# Mutations in a minibinder for holo-[acyl-carrier-protein] synthase

The target is holo-[acyl-carrier-protein] synthase from the Patescibacteria group.

Target sequence: MNKLKGVGIDIVDVSRFEKFNSKISDPFLKKVFFEKELGYCFSFKNPAPHLAGTFSAKEAVSKALGVKLFPFSEIEIRHGKDGEPVAFHKGKKISVNISITHTDTVAAAIAVA

Starting binder: DDDDDDDDDEELEEIVEKVIEAIREGIDKNPDGFKLEFNVNGIKFVITLRPFADPKKRKKSLKVALKEIKAALKTQIKQVAKDDKEDN

Structure prediction before any mutation:
């Protein structure tokens, strides 16, 4: 059952991302997020909670995997048809279970491998 | 053996409570953020709370988030255990 599994948890302040709500082309966003991740986040009227949640999910997945993959350049968060987050590396699905939650002020993600 | 089947549920609750208490203590001791790394029952936990823009108001937001983290942690650990047994 417990075969060296890892759990990553990341908690961030949503306000950290509020300055990017109208700046999809900001260099920081392009450094941290994949194009599809930005497309998803900016499909919402208020992107900041979704940017924070995605940022946290990438960090949490990296931690759960023992930092074998860098969160921003090697982990892409996509969403299934039911909205569930799924992690990808170079187009291949990573075997990790992810939960993302956010309010107007706090985002958190949990990844279990 | 006897009634060891209940130990898996008690083990999960113990793991979750240890993790939640560690996060709660981290919030109390390190109001500007923290990183925790520890093992419980062979599972490695790595937890980061990043600095908040308004530390005076973060306790309320973090209290809400902690409840959500606890619920999600229980769900996701149960889901991994369920997926290992159930290959439907």
């Amino acid at each position: 059952m417990n075969k060296l599994k890892g759990v990553g948890i990341d908690i961030v302040d949503v306000s950290r991302f509020e300055k990017f709500n109208s700046k999809i082309s900001d260099p920081f966003l392009k450094k941290v997020f994949f194009e599809k991740e930005l497309g998803y986040c900016f499909s919402f009227k208020n992107p900041a909670p979704h940017l924070a949640g995605t940022f946290s999910a990438k960090e949490a997945v990296s931690k759960a995997l023992g930092v074998k993959l860098f969160p921003f350049s090697e982990i892409e968060i996509r969403h299934g048809k039911d909205g569930e987050p799924v992690a990808f590396h170079k187009g291949k699905k990573i075997s990790v279970n992810i939960s993302i939650t956010h309010t107007d002020t706090v985002a958190a993600a949990i990844a279990v491998a | 053996d006897d009634d060891d089947d209940d130990d898996d549920d008690e083990e999960l609750e113990e793991i979750v409570e240890k993790v939640i208490e560690a996060i709660r203590e981290g919030i109390d001791k390190n109001p500007d953020g923290f990183k925790l790394e520890f093992n419980v029952n062979g599972i490695k936990f790595v937890i980061t709370l990043r600095p908040f823009a308004d530390p005076k108001k973060r306790k309320k937001s973090l209290k809400v988030a902690l409840k959500e983290i606890k619920a999600a942690l229980k769900t996701q650990i149960k889901q991994v255990a369920k997926d290992d047994k159930e290959d439907n």

Every structure and binding outcome here is a computed prediction, not a measurement.

1. Where does Q76L+D84A stand against the starting binder, the first working design? Binder Q76 hydrogen-bonds to target I98 and S99, while binder D84 grazes target M1. The mutant is predicted to be level, and is not kept. Leucine lies against target N97, I98, S99, I110 and V112, and alanine against target K3, so packing may offset the lost bonds.

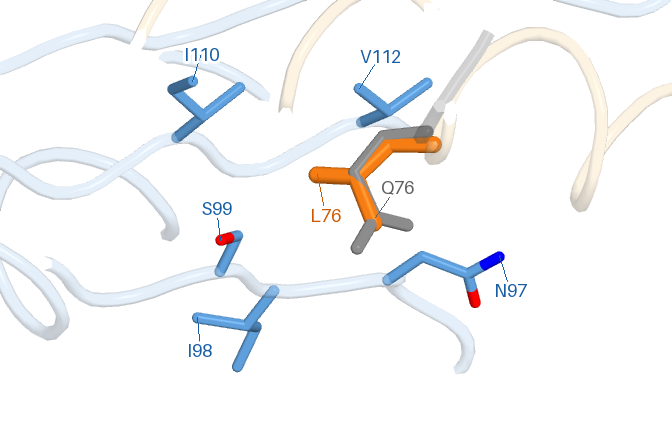
Q76L beside target N97, I98, S99, I110 and V112, with the old side chain gray, the new one orange and target residues blue. These views use one predicted model apiece and draw its polar contacts as dashes; the text counts only contacts that most of the models share.

2. Would you expect F45Y+V80I to destabilise the complex? The binder's phenylalanine rests on target V7, its valine on target N97 and V112. Yes, predicted stability falls. Tyrosine keeps its contact, but isoleucine loses target N97, and binder Q76 loses its bond to target I98. Either larger side chain may disturb the fit.

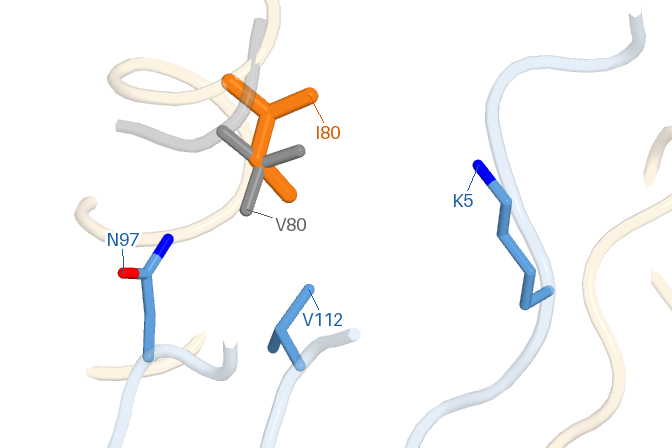
V80I with target K5, N97 and V112.

3. Is it true that G42L+R50K+F52R+I69F leaves binding unaffected? Binder loop residue R50 forms salt bridges with target D10 and E59, binder F52 covers target V12, D13 and V106, and binder I69 contacts target I9, I11, A108 and I110. No, predicted binding drops sharply. Lysine keeps the bridges and arginine adds one to target D13, but positions 52 and 69 lose hydrophobic contacts that charge pairing apparently cannot replace.

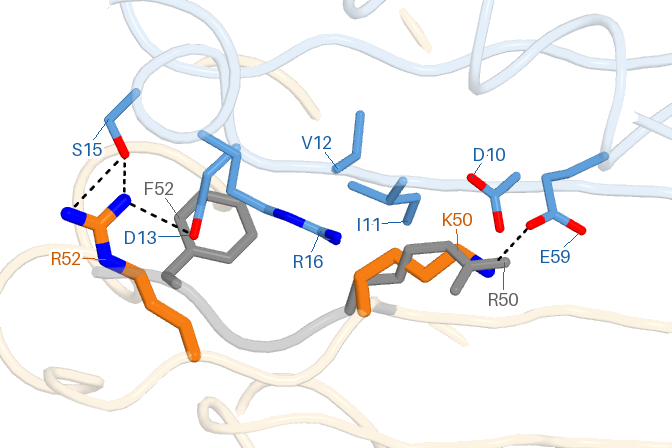
R50K+F52R near target D10, V12, D13 and E59.

4. Is E11D+L73D tolerated without loss of affinity? Binder E11 has no lasting target contact, while L73, in the binder's second helix, leans on target I110. No, predicted affinity falls steeply, and no reliable bound structure emerges. Putting a charge against that hydrophobic residue is the likelier cause.

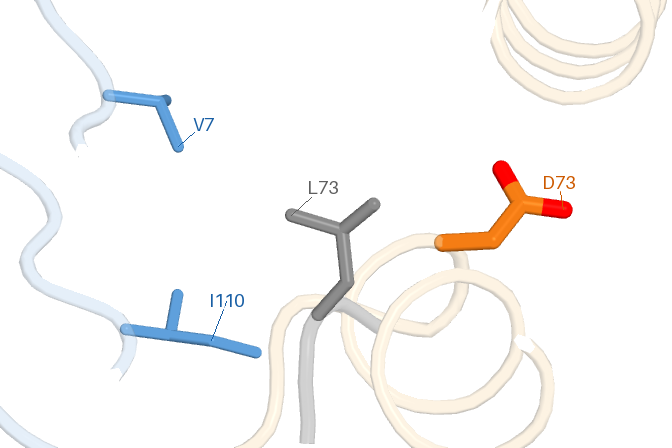
L73D overlaid on the working design's pose, with target V7 and I110.

5. How does L49T+E68I compare with the working design? L49, on the binder's second strand, touches target I11, and binder E68 touches target T101. It falls behind in predicted binding. Both contacts persist, and threonine adds a hydrogen bond to the backbone of target I11, but binder R50 stops packing against target E59. These shifts do not clearly explain the loss.

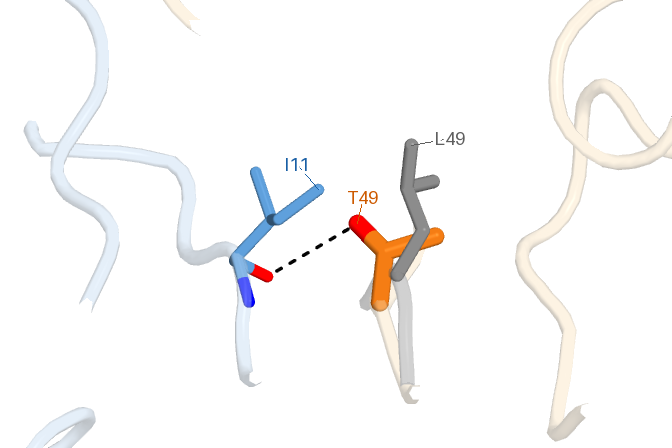
L49T beside target I11.

6. Would I43T+I47N+R50K+F52N destabilise the complex? Binder I43 grazes target V7, binder I47 rests on target I9, and binder R50 and F52 together span target D10 to D13. Yes, it is predicted to be far less stable, with no dependable binding arrangement. Making three hydrophobic side chains polar probably undermines the strand and the loop after it.

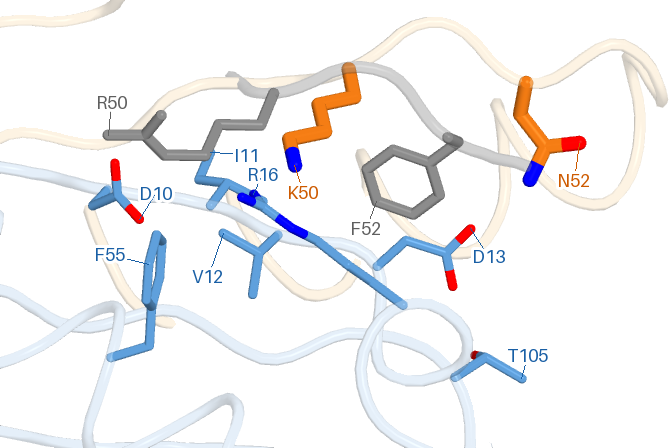
R50K+F52N overlaid on the working design's pose, near target D10, V12, D13 and F55.

7. Does F45N+R50I leave binding unchanged? Binder F45 contacts target V7, and binder R50 pairs with the acidic target residues D10 and E59. No, predicted binding is much weaker, and the binder cannot be placed with confidence. Isoleucine offers those acids no polar partner, and asparagine may suit the hydrophobic site poorly.

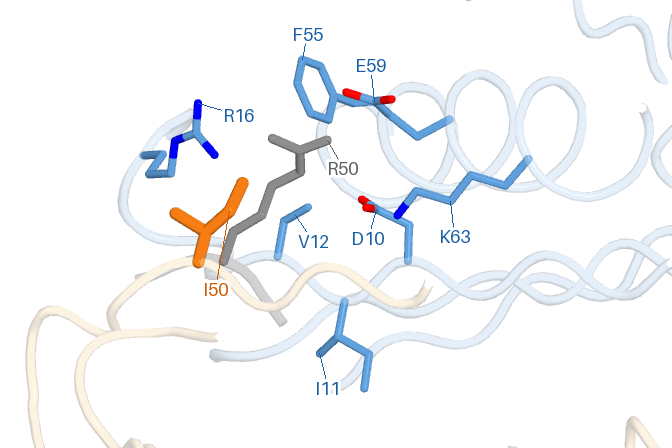
R50I among target D10, V12, F55 and E59.

8. Can the binder take I43V+R50H without losing affinity? Its I43 only brushes target V7, while its R50 bridges target D10 and E59 but sits near the target's positive R16 and K63. Yes, predicted affinity is about the same, so the working design stays. Valine meets target L4 and G6, and histidine hydrogen-bonds to target D10 while still touching target V12 and F55. Reduced repulsion may balance the lost salt bridges.

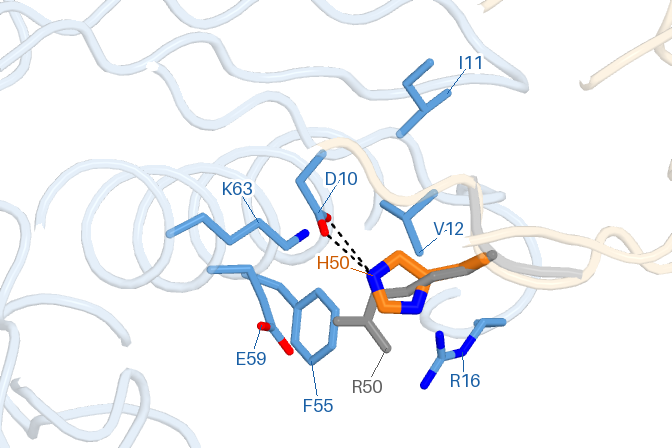
R50H among target D10, R16, F55, E59 and K63.

9. Where does E11R+K44R+F45H+P51Q stand in binding the target? Binder K44 pairs its backbone with target V7, which binder F45 also touches, and binder P51 skims target D13. It is predicted to be far behind, with no trustworthy complex to inspect. A more polar strand or a loop loosened by losing proline could be responsible.

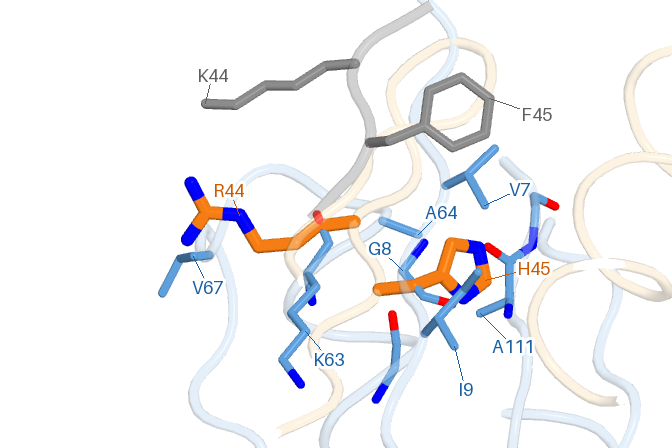
K44R+F45H overlaid on the working design's pose, near target V7, G8, I9 and K63.

10. Should I43G+D54Y+E68L+A72S be expected to destabilise the complex? Binder E68 lies against target T101, and the other three residues make only glancing contacts. Yes, modelled stability falls greatly. Leucine still meets target T101, and the contacts change too little to explain the result. Glycine may weaken the binder's strand by making it more flexible.

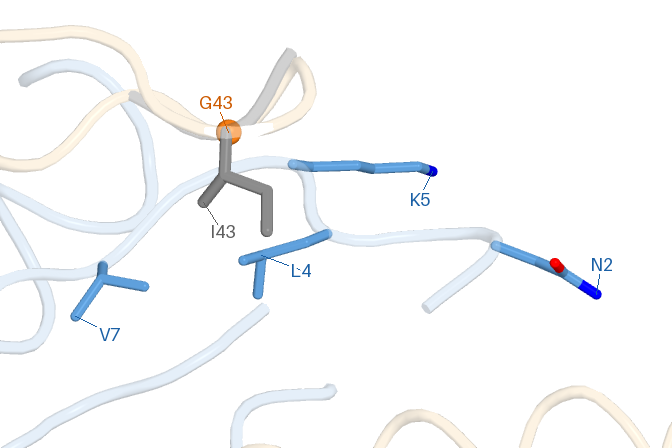
I43G near target N2, L4, K5 and V7.

11. Is it true that G26L+L49I leaves binding unaffected? Binder G26 has no regular target partner, and binder L49 rests on target I11. Yes, predicted binding is essentially unaffected, and the mutant is set aside. Isoleucine keeps the contact with target I11, now joined by binder L62 and A65, suggesting that a similar hydrophobic side chain serves here.

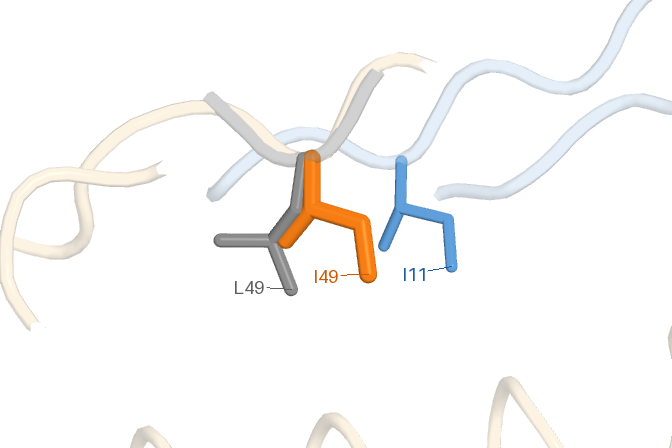
L49I beside target I11.

12. Is S61I+L62Y tolerated without loss of affinity? In the second helix, binder S61 hydrogen-bonds to target T105 and touches target V106, while binder L62 brushes target I11 and V106. No, predicted affinity drops. Isoleucine retains the packing but cannot form the bond, and tyrosine finds no stable partner. The missing serine hydroxyl or the added bulk may be to blame.

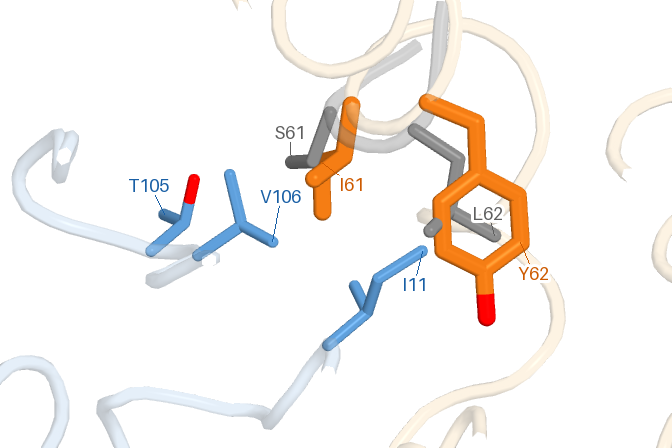
S61I+L62Y with target I11, T105 and V106.

13. How does F45Y+V46N+A65Q+D84P rank against the working design? Binder F45 touches target V7, binder V46 pairs its backbone with target V7 and I9, and binder A65 meets target V106. Its predicted binding is far behind, and its placement is uncertain. Asparagine is a poor strand former and proline disrupts helices, so the binder's own structure may suffer.

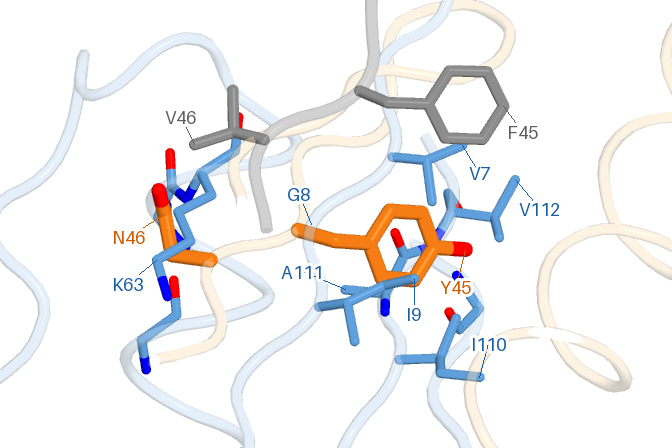
F45Y+V46N overlaid on the working design's pose, near target V7, I9 and K63.

14. Would you expect N41H+G42V+F45M+I69Y to destabilise the complex? Binder loop residues N41 and G42 make little or no contact, binder F45 meets target V7, and binder I69 nestles among target I9, I11, A108 and I110. Yes, a large destabilisation is predicted, leaving no convincing pose. Tyrosine may crowd that hydrophobic patch, and replacing glycine may strain the loop.

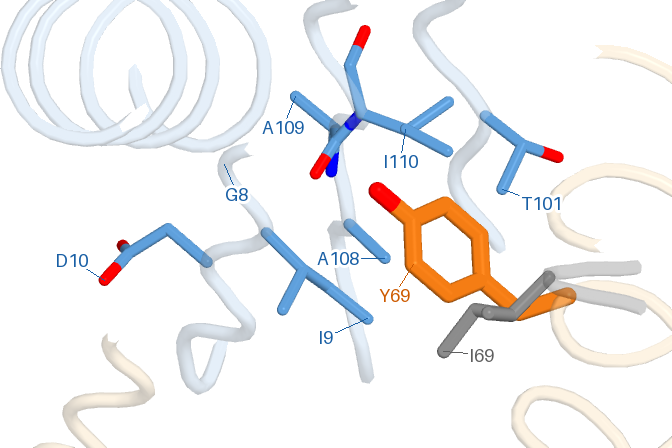
I69Y near target I9, T101, A108 and I110.

15. Would binding be unaffected by I43E+V64T+L73I+A81V? Binder L73 sits on target I110, while the other three lightly touch target V7, T103 and M1, respectively. No, computed binding drops heavily, and the model settles on no reliable complex. A charge near target V7 could be costly, as could three beta-branched residues in the helix, though one merely replaces another.

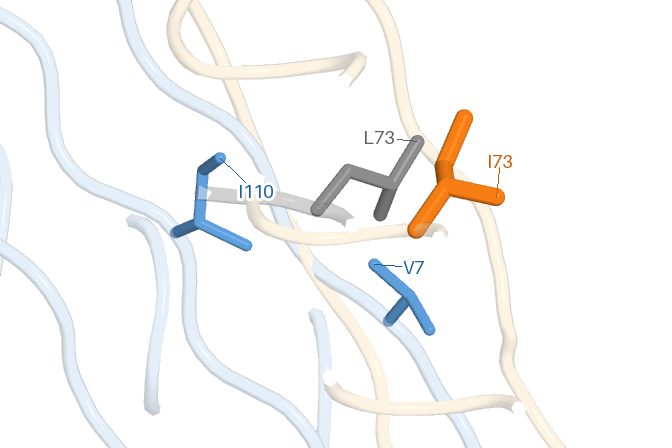
L73I overlaid on the working design's pose, with target V7 and I110.

16. Is R50H+K78R tolerated without loss of affinity? Binder R50 pairs with target D10 and E59 close to target R16 and K63, and binder K78 has no persistent contact. Yes, predicted affinity even improves, and this becomes the working design. Histidine hydrogen-bonds to target D10 and rests on target V12 and F55, perhaps easing repulsion, while binder R78 stays unengaged. Since I43V+R50H was only level, histidine alone cannot be credited.

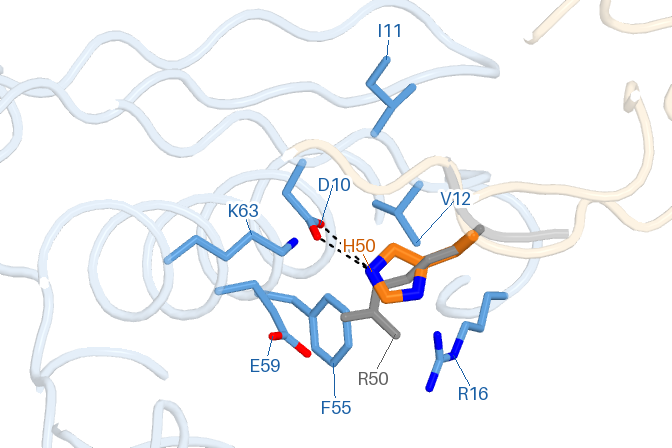
R50H with target D10, V12, R16, F55 and K63.

17. Where does E11L+F45V+V46A+D83E stand against this working design? Binder E11 now touches target M1, binder F45 and V46 touch target V7 and K63, respectively, and binder D83 lacks a steady partner. It is ahead in predicted binding and becomes the working design. Alanine preserves the backbone pairing, while the new valine only grazes target V7. Binder A72 and A81 gain contacts with target I110 and M1, and binder D87 forms a salt bridge with target K3. Smaller strand residues may let the helix settle closer, though no mutation is isolated.

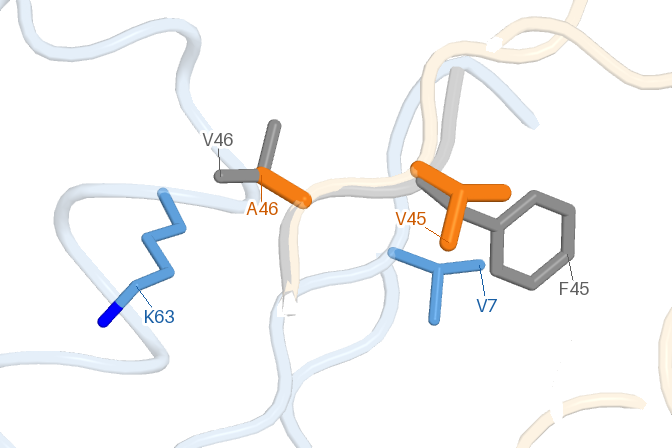
F45V+V46A beside target V7 and K63.

18. Would I15V+D84A destabilise the complex? Binder I15 skims target L4, and binder D84 hydrogen-bonds to the backbone of target N2 and touches target K3. No, predicted stability stays about the same, and the working design is retained. Alanine keeps only the packing, and binder D87 loses its salt bridge, while binder I77 gains target L4. These peripheral polar contacts appear dispensable.

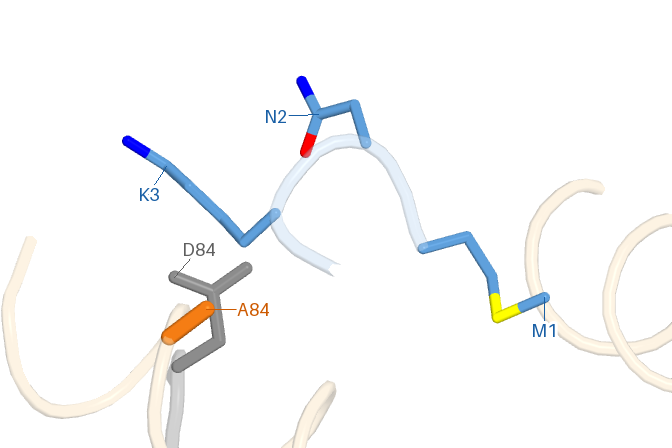
D84A near target M1, N2 and K3.

19. Is it true that L12E+A53D+A65Q+L73A leaves binding unaffected? The backbone of binder A53 bonds to target D13, while binder A65 and L73 contact target V106 and I110, respectively. No, predicted binding drops. Glutamine adds hydrogen bonds to target T101 and V106, and aspartate one to target S15. However, that aspartate sits near the like charge of target D13, and the new alanine scarcely reaches target I110. Repulsion and lost packing may outweigh the added bonds.

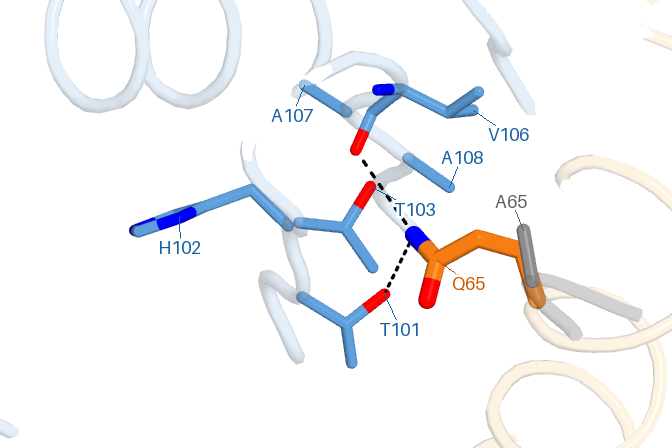
A65Q near target T101, T103, V106 and A108.

The best design by prediction is mutant 17, which carries E11L+F45V+V46A+R50H+K78R+D83E relative to the start.

Final binder: DDDDDDDDDELLEEIVEKVIEAIREGIDKNPDGFKLEFNVNGIKVAITLHPFADPKKRKKSLKVALKEIKAALKTQIRQVAKEDKEDN

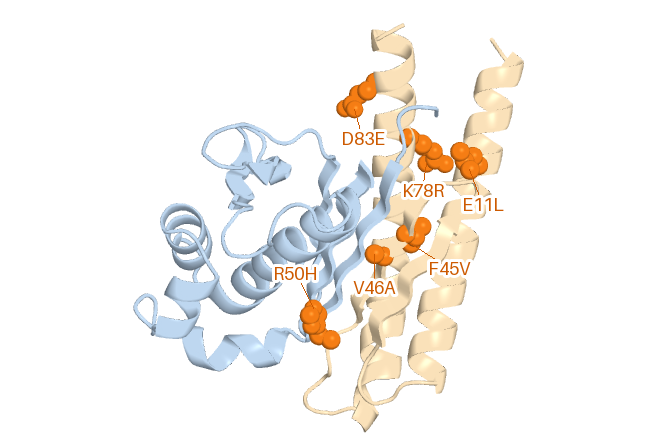
The final complex, with the target pale blue, the binder pale orange and side chains that differ from the start as orange spheres.

The predictions favor a binder whose residues 44 to 50 pair backbone to backbone with target K5, V7, I9 and I11. Small nonpolar side chains suffice at binder 45 and 46. Hydrophobic residues at binder 47, 49, 52, 69 and 73 cover target I9, I11, V12, V106, A108 and I110. Binder 50 suits a hydrogen-bond partner for target D10, such as histidine, without needing salt bridges. Serine at binder 61 bonds to target T105, while binder 76 appears to accept glutamine or leucine.

Because the mutations came in groups, the cautions are inferences. The predictions disfavor polar residues or glycine at the binder strand's hydrophobic positions, aromatic bulk at binder 69, replacing binder F52 or L73, and an acid beside target D13. Extra hydrogen bonds or salt bridges are not expected to make up for lost hydrophobic packing.